A minibinder for a BolA family transcriptional regulator, one swap at a time

Our target is a BolA family transcriptional regulator from Rhodobiaceae bacterium, possibly one domain of it.

Target sequence: MGRRERIISLLEKKFSDSFIEVSDDSHLHADHNPDAKLGGTHFSIKIVSKVFKGKSRIEKHRMVNNILDNEFKNGLHALSLILSEDE

Starting binder: NEFEEIDDDEIIDLYQAAKRYVIKKYGPSAAYEAVNRFLIDGDDEELLKILIKILEEAEKELQ

Here is the predicted structure of the unmutated complex.
Amino acid sequence: MGRRERIISLLEKKFSDSFIEVSDDSHLHADHNPDAKLGGTHFSIKIVSKVFKGKSRIEKHRMVNNILDNEFKNGLHALSLILSEDE
Amino acid sequence: NEFEEIDDDEIIDLYQAAKRYVIKKYGPSAAYEAVNRFLIDGDDEELLKILIKILEEAEKELQ
């Protein structure tokens, strides 16, 4: 299972019945980061979920980063996040 | 109170900038230990202090 698919699976456990979009953006960073040439280092994630109701923006970021903590330990570098309770 | 002068959007922007710098300079494992861990485990004041320290180092390198 690749990292993109693993990220989707991990997020779906917390954000069931939610809109989740995950894109591997590593190629956009390959000129500035040699590890990005192999893929799997930079991801854009959009989540629209009622789970975010009442949470501040930094709390939403903390939540997603916490879910993906093991990925950061194993080669994930950075996330670009769009997190909202409604579109 | 120093934290009340910086909102969430500014903290997130500083976080992303500091992380980019540490990855480039010291590698992703260093960024995890020095930056990610404070987002996950730390309070917002501790996070802000470390982000400012990192970005002050980055600014010195531009000279």

Every structure and every outcome here is computed, not measured, so real experiments could disagree.

Trial 1. The first swap, on the starting design, is N36H, in the binder's helix 2. The new version is predicted to bind far better, so it becomes the incumbent, the running best that later swaps are made on. Before, binder Asn36 packs only against the target's Phe72. In its place, His36 touches both Phe72 and Asn65 of the target and adds a hydrogen bond to the target's Asp69. Nearby, binder Ile40 also picks up contact with Asn65. A likely reason is that histidine combines an aromatic ring, suited to lying against phenylalanine, with a polar edge that can meet an acid.

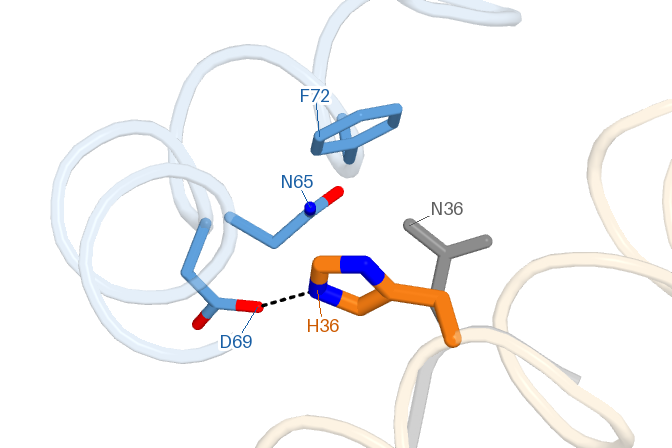
Close-up of N36H, with the old side chain in gray, the new one in orange and target residues Asn65, Asp69 and Phe72 in blue. Throughout, dashed lines are the polar contacts of just the one model drawn; a bond that most other predictions lack is treated as absent in the text.

Trial 2. Next comes K19P, in helix 1 of the binder. This one is predicted to bind far worse, and the incumbent stays. Lys19 uses its side chain to hydrogen-bond the backbone of the target's His77. With proline there, the model no longer settles on a trustworthy arrangement of the two proteins, so there are no new contacts to compare. Proline has no amine to offer that backbone, and it tends to break a helix when placed inside one; either effect could contribute.

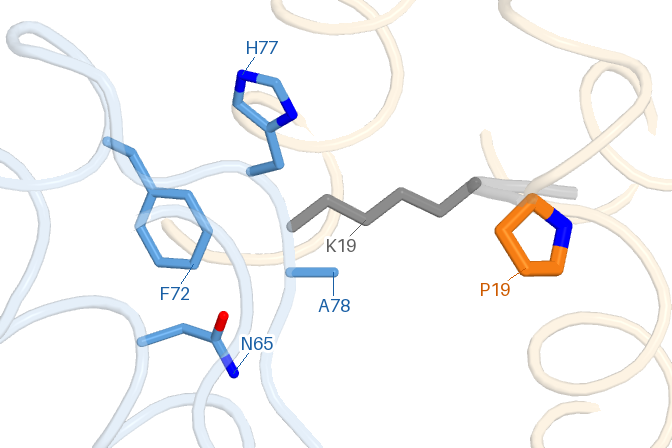
Close-up of K19P, with the variant laid onto the earlier design's pose and target residues Asn65, Phe72, His77 and Ala78 drawn.

Trial 3. We move to helix 2 for L39N. The prediction is again far worse binding, and the incumbent is unchanged. Leu39 of the binder packs against the target's Arg62 and Asn65, while its own backbone makes a hydrogen bond to Arg62. Once asparagine takes over, the predicted complex loses its definition and no reliable contacts can be read from it. The probable problem is polarity: asparagine is about as large as leucine, but it gives up the greasy surface that did the packing.

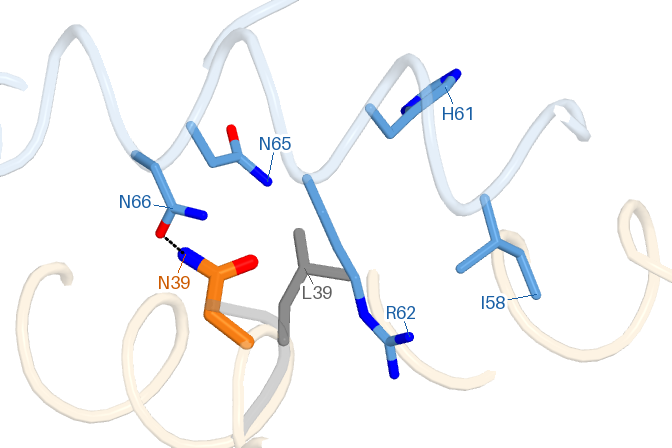
Close-up of L39N, with target residues Ile58, His61, Arg62, Asn65 and Asn66 drawn.

Trial 4. Now D8S, toward the beginning of helix 1. With serine here the binder is predicted to bind better, and the incumbent now carries N36H + D8S. Asp8 hydrogen-bonds the target's Ser56 and packs on Ser56 and Ile58. Ser8 lets go of Ser56, keeps its contact with Ile58, and hydrogen-bonds the target backbone at Arg57 and Ile58. Perhaps a small, neutral hydroxyl is simply easier to fit against that stretch of backbone than a charged acid.

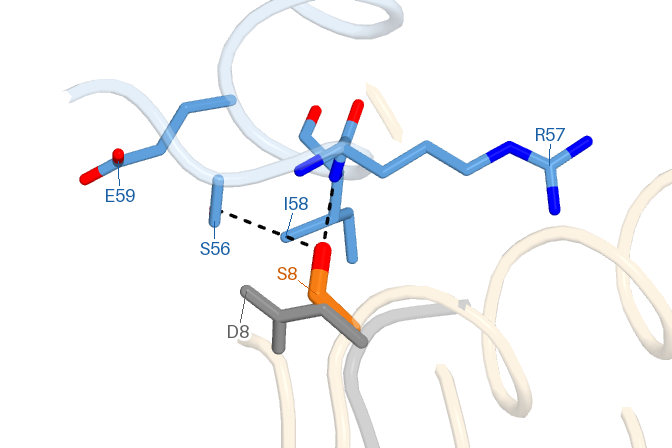
Close-up of D8S, with target residues Ser56, Arg57, Ile58 and Glu59 drawn.

Trial 5. At the start of the binder's helix 2, the swap is P28S. It is predicted to bind worse than the incumbent, which therefore stays. Pro28 packs against the target's His77. Ser28 keeps that contact and even adds a hydrogen bond to the same histidine, while binder Ile40 gains a touch on the target's Asp69. On contacts alone, then, we would not expect a loss. One possibility is that proline's stiffness helps hold this end of the helix in place, something a contact list cannot show.

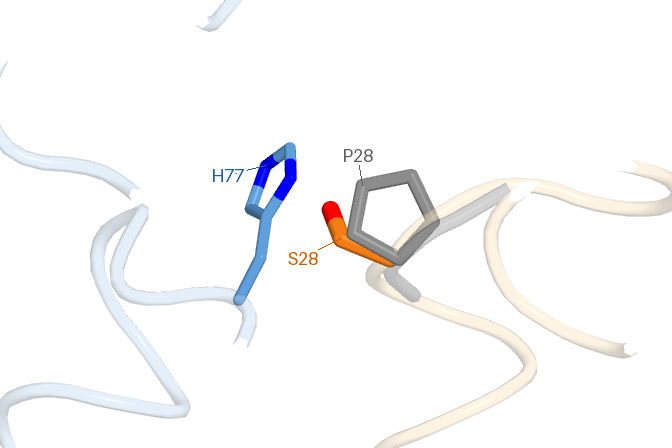
Close-up of P28S, with target residue His77 drawn.

Trial 6. I23L is a swap between two greasy side chains of the same size, in helix 1. The two versions are predicted to bind about equally well, and the incumbent is kept. Ile23 packs on the target's His77, and Leu23 does the same. The only other difference listed is binder Ile40 reaching the target's Asp69. It seems that the exact branching of the side chain matters little here, so long as it stays hydrophobic and similar in bulk.

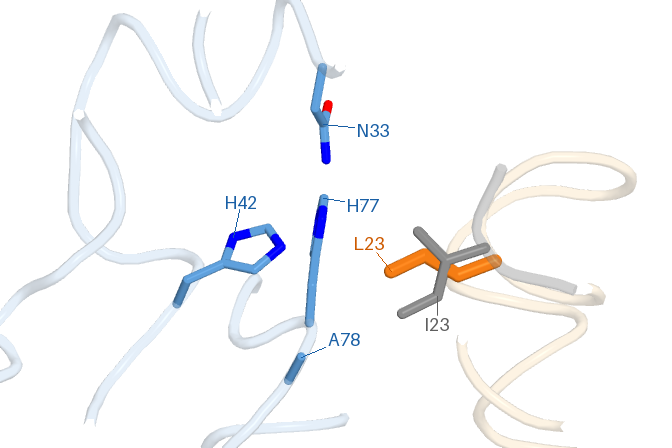
Close-up of I23L, with target residues Asn33, His42, His77 and Ala78 drawn.

Trial 7. Y32F, in helix 2, removes a single hydroxyl group. For that small change, the model predicts far worse binding, and the incumbent holds. Tyr32 of the binder hydrogen-bonds the target's Asp69 and packs on Asp69, Phe72 and Lys73. Phe32 still lies against Phe72 and Lys73, but both its hydrogen bond and its packing with Asp69 are gone. The natural inference is that the acid on the target needs a polar partner, and a bare ring leaves it without one at this position.

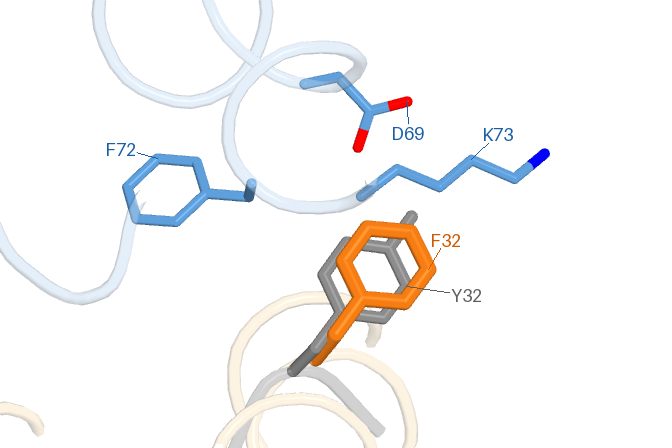
Close-up of Y32F, with target residues Asp69, Phe72 and Lys73 drawn.

Trial 8. We return to position 19 in helix 1, this time with K19R. Predicted binding gets worse, so the incumbent remains. Lys19 makes a side-chain hydrogen bond to the backbone of the target's His77, and Arg19 keeps it. Arginine also packs on the target's Phe72, and binder Ile40 gains contact with Asp69. Nothing in these contacts accounts for the drop. Arginine is bulkier than lysine with the same charge, so a cost in fitting it is conceivable, but that is a guess.

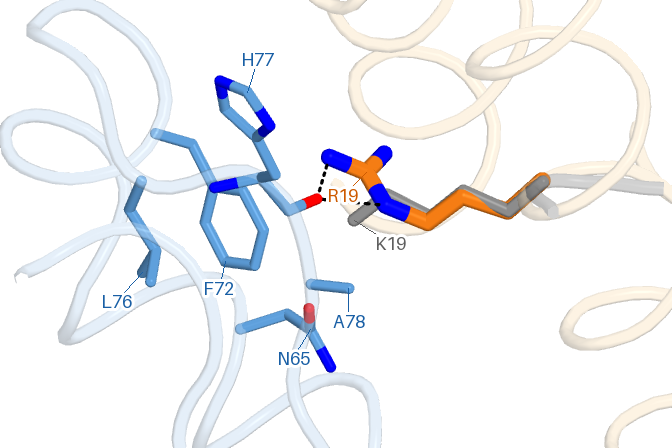
Close-up of K19R, with target residues Asn65, Phe72, Leu76, His77 and Ala78 drawn.

Trial 9. Here is L39F, in helix 2. It is predicted to bind worse, and the incumbent carries on. In the current design, Leu39 packs on the target's Ile58, Arg62 and Asn65, with its backbone hydrogen-bonded to Arg62. Phe39 keeps all of that and adds His61. Around it, though, things shift: binder Ser8 loses its bond to the backbone of Arg57, and the salt bridge to Arg57 passes from binder Asp13 to Asp9. Binder Tyr15 also gains a hydrogen bond to Asn65. The larger ring may gain local contact at its neighbors' expense.

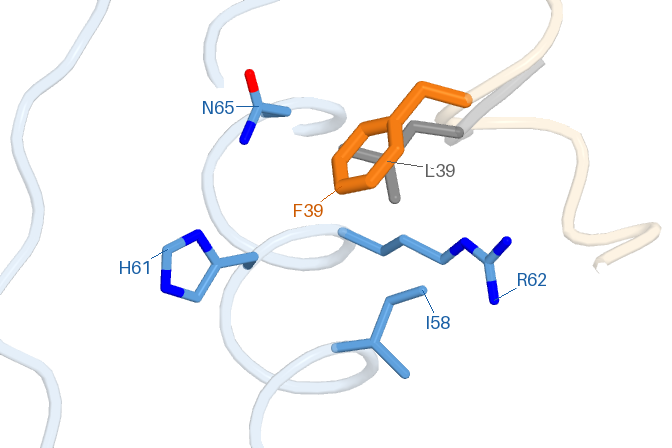
Close-up of L39F, with target residues Ile58, His61, Arg62 and Asn65 drawn.

Trial 10. I11R places a long, positively charged side chain in helix 1. Far worse binding is the prediction, and the incumbent is retained. Ile11 of the binder packs on the target's Ile58, one hydrophobic side chain against another. With Arg11, the model cannot place the binder with any assurance, so its contacts go unread. Setting a charge against a greasy isoleucine is a plausible cause, since the charge would give up water and find no partner in that side chain.

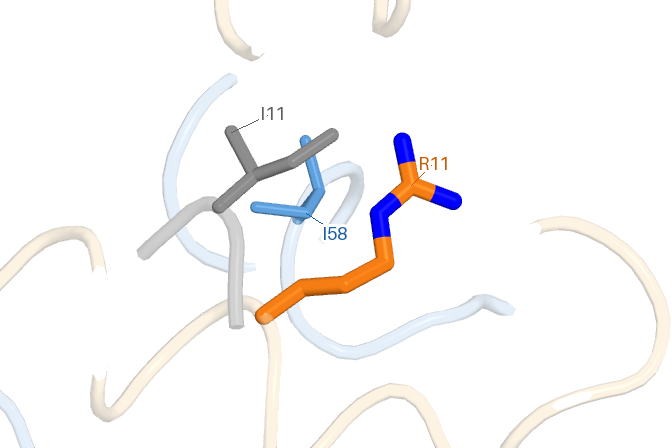
Close-up of I11R, with target residue Ile58 drawn.

Trial 11. Back in helix 2, the swap is H36R. The variant is predicted to bind far worse than the incumbent, which stays. His36 packs on the target's Asn65 and Phe72 and hydrogen-bonds Asp69. Arginine might look promising beside that acid, since their charges are opposite, yet the predicted complex has no dependable arrangement. Charge attraction alone does not seem to be enough; arginine is longer than histidine and has no aromatic ring, which may be what counts.

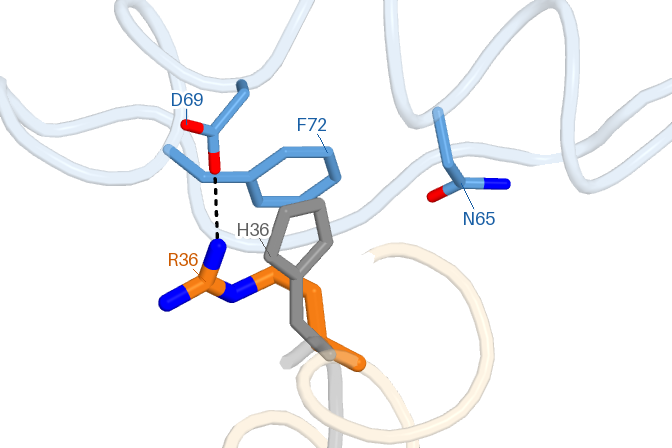
Close-up of H36R, with target residues Asn65, Asp69 and Phe72 drawn.

Trial 12. L39M trades one hydrophobic side chain for another in helix 2. It comes out worse in predicted binding, and the incumbent stands. Met39 keeps the backbone hydrogen bond to the target's Arg62 and the packing on Arg62 and Asn65, but it loses the contact that Leu39 has with Ile58. Away from the swap, binder Asp13 drops its salt bridge with the target's Arg57. Methionine is slimmer and more flexible than leucine, which may explain the weaker hold on Ile58.

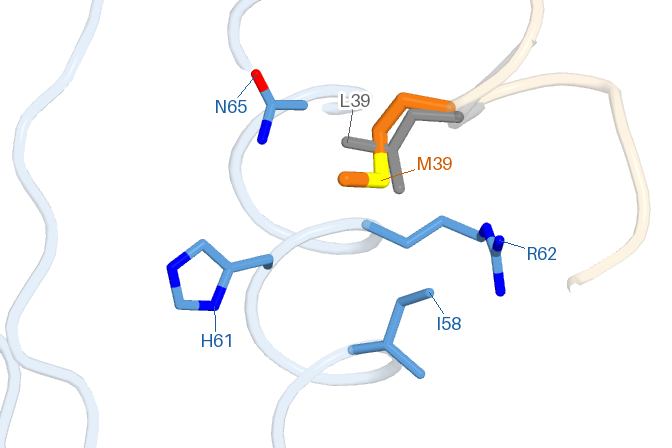
Close-up of L39M, with target residues Ile58, His61, Arg62 and Asn65 drawn.

Trial 13. Position 32 in helix 2 comes up again, now as Y32R. Binding is predicted to be far worse, and the incumbent is untouched. Tyr32 joins a hydrogen bond to the target's Asp69 with packing on Asp69, Phe72 and Lys73. Arg32 leaves the model without a convincing complex. Arginine could in principle pair with Asp69, but it lacks the tyrosine ring and brings a positive charge close to the target's Lys73, which probably works against it.

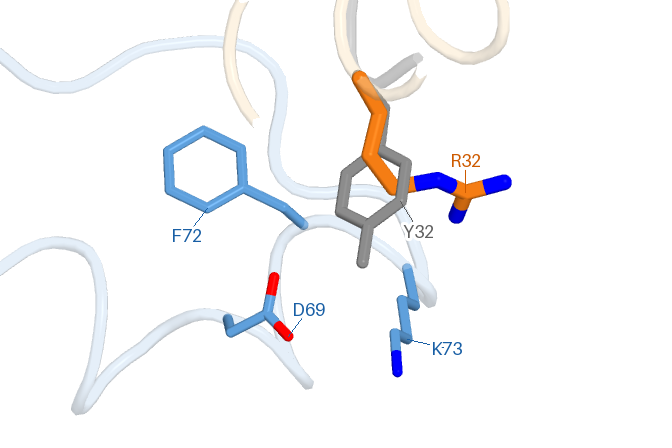
Close-up of Y32R, with target residues Asp69, Phe72 and Lys73 drawn.

Trial 14. H36Y exchanges one polar aromatic residue for a larger one in helix 2. The result is far worse predicted binding, with no change of incumbent. Tyr36 still packs on the target's Phe72, but it loses Asn65 and the hydrogen bond to Asp69. The disturbance spreads: binder Asp9 leaves Arg57, while Lys19 and Ile23 both lose His77. Gains at Ile40, which touches Asp69, and at Gly42, whose backbone bonds Arg62, do not make up for it. Tyrosine's extra size is the likely culprit.

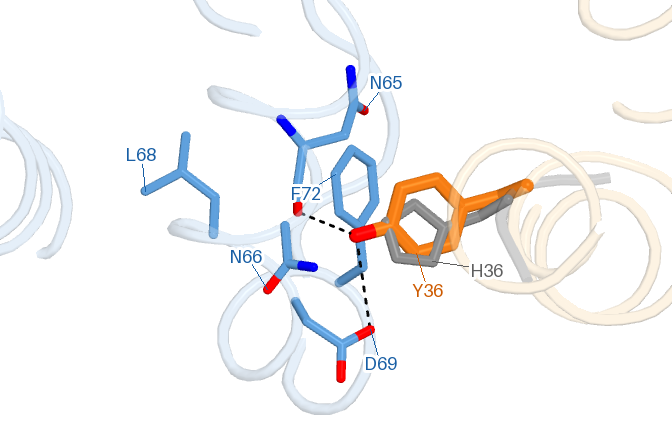
Close-up of H36Y, with target residues Asn65, Asn66, Leu68, Asp69 and Phe72 drawn.

Trial 15. At position 23 in helix 1, the swap is I23K. It is predicted to bind far worse, leaving the incumbent in place. Ile23 packs on the target's His77; Lys23 gives that up and hydrogen-bonds the target's His42 instead. Elsewhere, binder Asp9 gains a salt bridge with Arg57 and Ile40 touches Asp69, but Tyr32 no longer packs on Asp69 and His36 loses its hydrogen bond there. A charged, flexible lysine seems a poor substitute for a compact greasy contact.

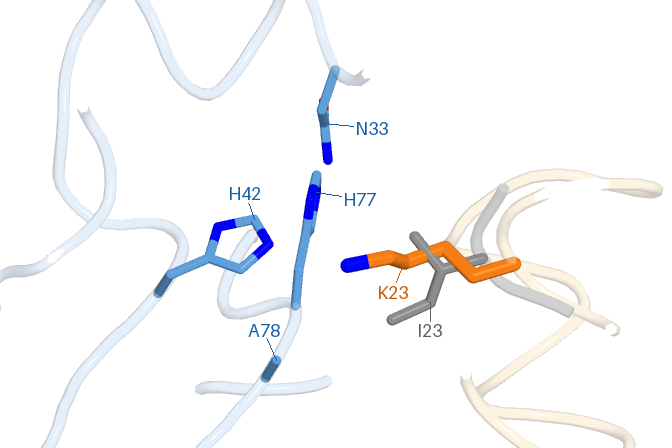
Close-up of I23K, with target residues Asn33, His42, His77 and Ala78 drawn.

Trial 16. S8W puts a very large side chain near the beginning of helix 1. The model has it binding worse, and the incumbent survives. Ser8 hydrogen-bonds the target backbone at Arg57 and Ile58 and packs on Ile58. Trp8 holds no lasting contact with the target at all, and the one gain is binder Ile40 meeting Asp69. Tryptophan is probably too big for the close approach that serine manages.

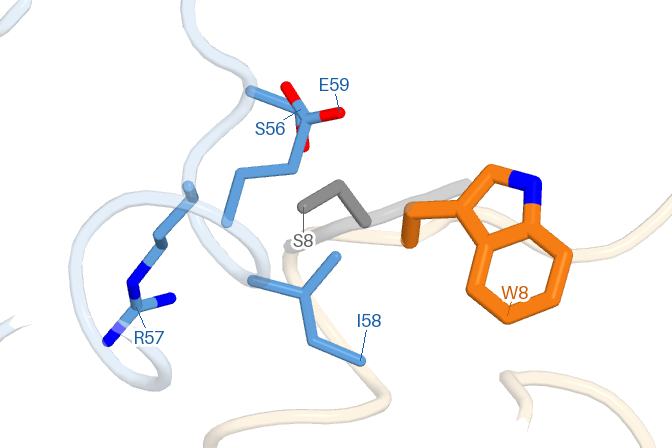
Close-up of S8W, with target residues Ser56, Arg57, Ile58 and Glu59 drawn.

Trial 17. L39N returns, this time on a background that includes D8S. As in the earlier attempt, it is predicted to bind far worse, and the incumbent stays. Leu39 now packs on the target's Ile58 as well as Arg62 and Asn65, and its backbone bonds Arg62. Asparagine again leaves no arrangement the model can stand behind. The same inference fits both backgrounds: a polar amide is a poor replacement for leucine's hydrophobic packing.

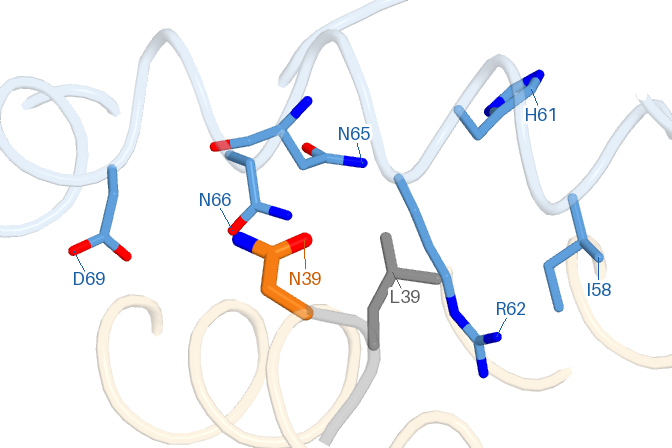
Close-up of L39N on the later background, with target residues Ile58, His61, Arg62, Asn65, Asn66 and Asp69 drawn.

Trial 18. D44I takes us to the start of the binder's helix 3. It is predicted to bind worse, so the incumbent is kept. Asp44 forms a salt bridge with the target's Arg62. Ile44 cannot, and packs on the target's Ile58 instead. The new greasy contact apparently does not repay the loss of an acid facing a positively charged arginine.

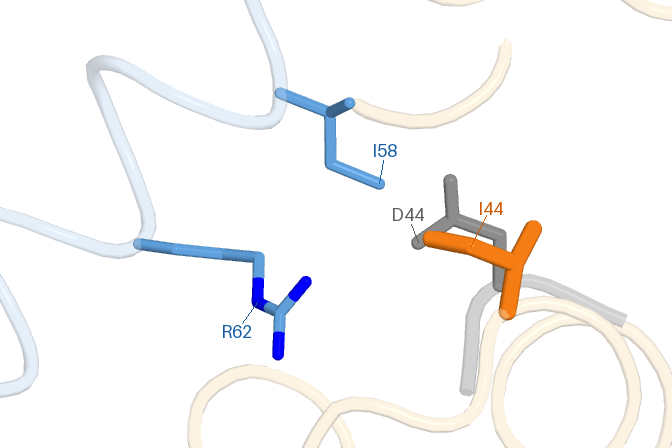
Close-up of D44I, with target residues Ile58 and Arg62 drawn.

That closes the series. The best design is the start plus N36H + D8S, predicted to bind far better than the starting design.

Final binder: NEFEEIDSDEIIDLYQAAKRYVIKKYGPSAAYEAVHRFLIDGDDEELLKILIKILEEAEKELQ

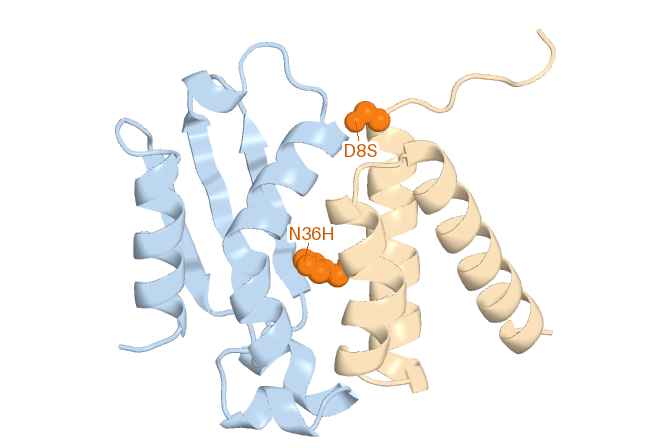
The whole final complex, with the target in pale blue, the binder in pale orange and the side chains that differ from the start shown as orange spheres.

So what does this target want from a binder? Around the target's Asp69 and Phe72, the predictions favor aromatic residues that can also hydrogen-bond: tyrosine at 32 and histidine at 36. Neither position tolerates arginine, losing the hydroxyl at 32 is costly, and tyrosine is too much at 36. Around the target's Ile58, they favor hydrophobic side chains of moderate size. Leucine at 39 beats asparagine, phenylalanine and methionine, and isoleucine at 11 should not become arginine.

Beside the target's His77, position 23 accepts isoleucine or leucine but not lysine. Lysine at 19 and proline at 28 are the best choices tried, though the contacts do not fully say why. At position 8, a small serine against the target's backbone is preferred to aspartate or tryptophan, and at 44 an acid facing Arg62 is preferred to isoleucine. Binder residues Asp9, Ile12, Asp13 and Ile40 also touch the target, but they were never swapped, so their importance remains open.

The broad advice the predictions support is to match each patch in both size and polarity, and not to count on an added contact or an opposite charge to improve binding by itself.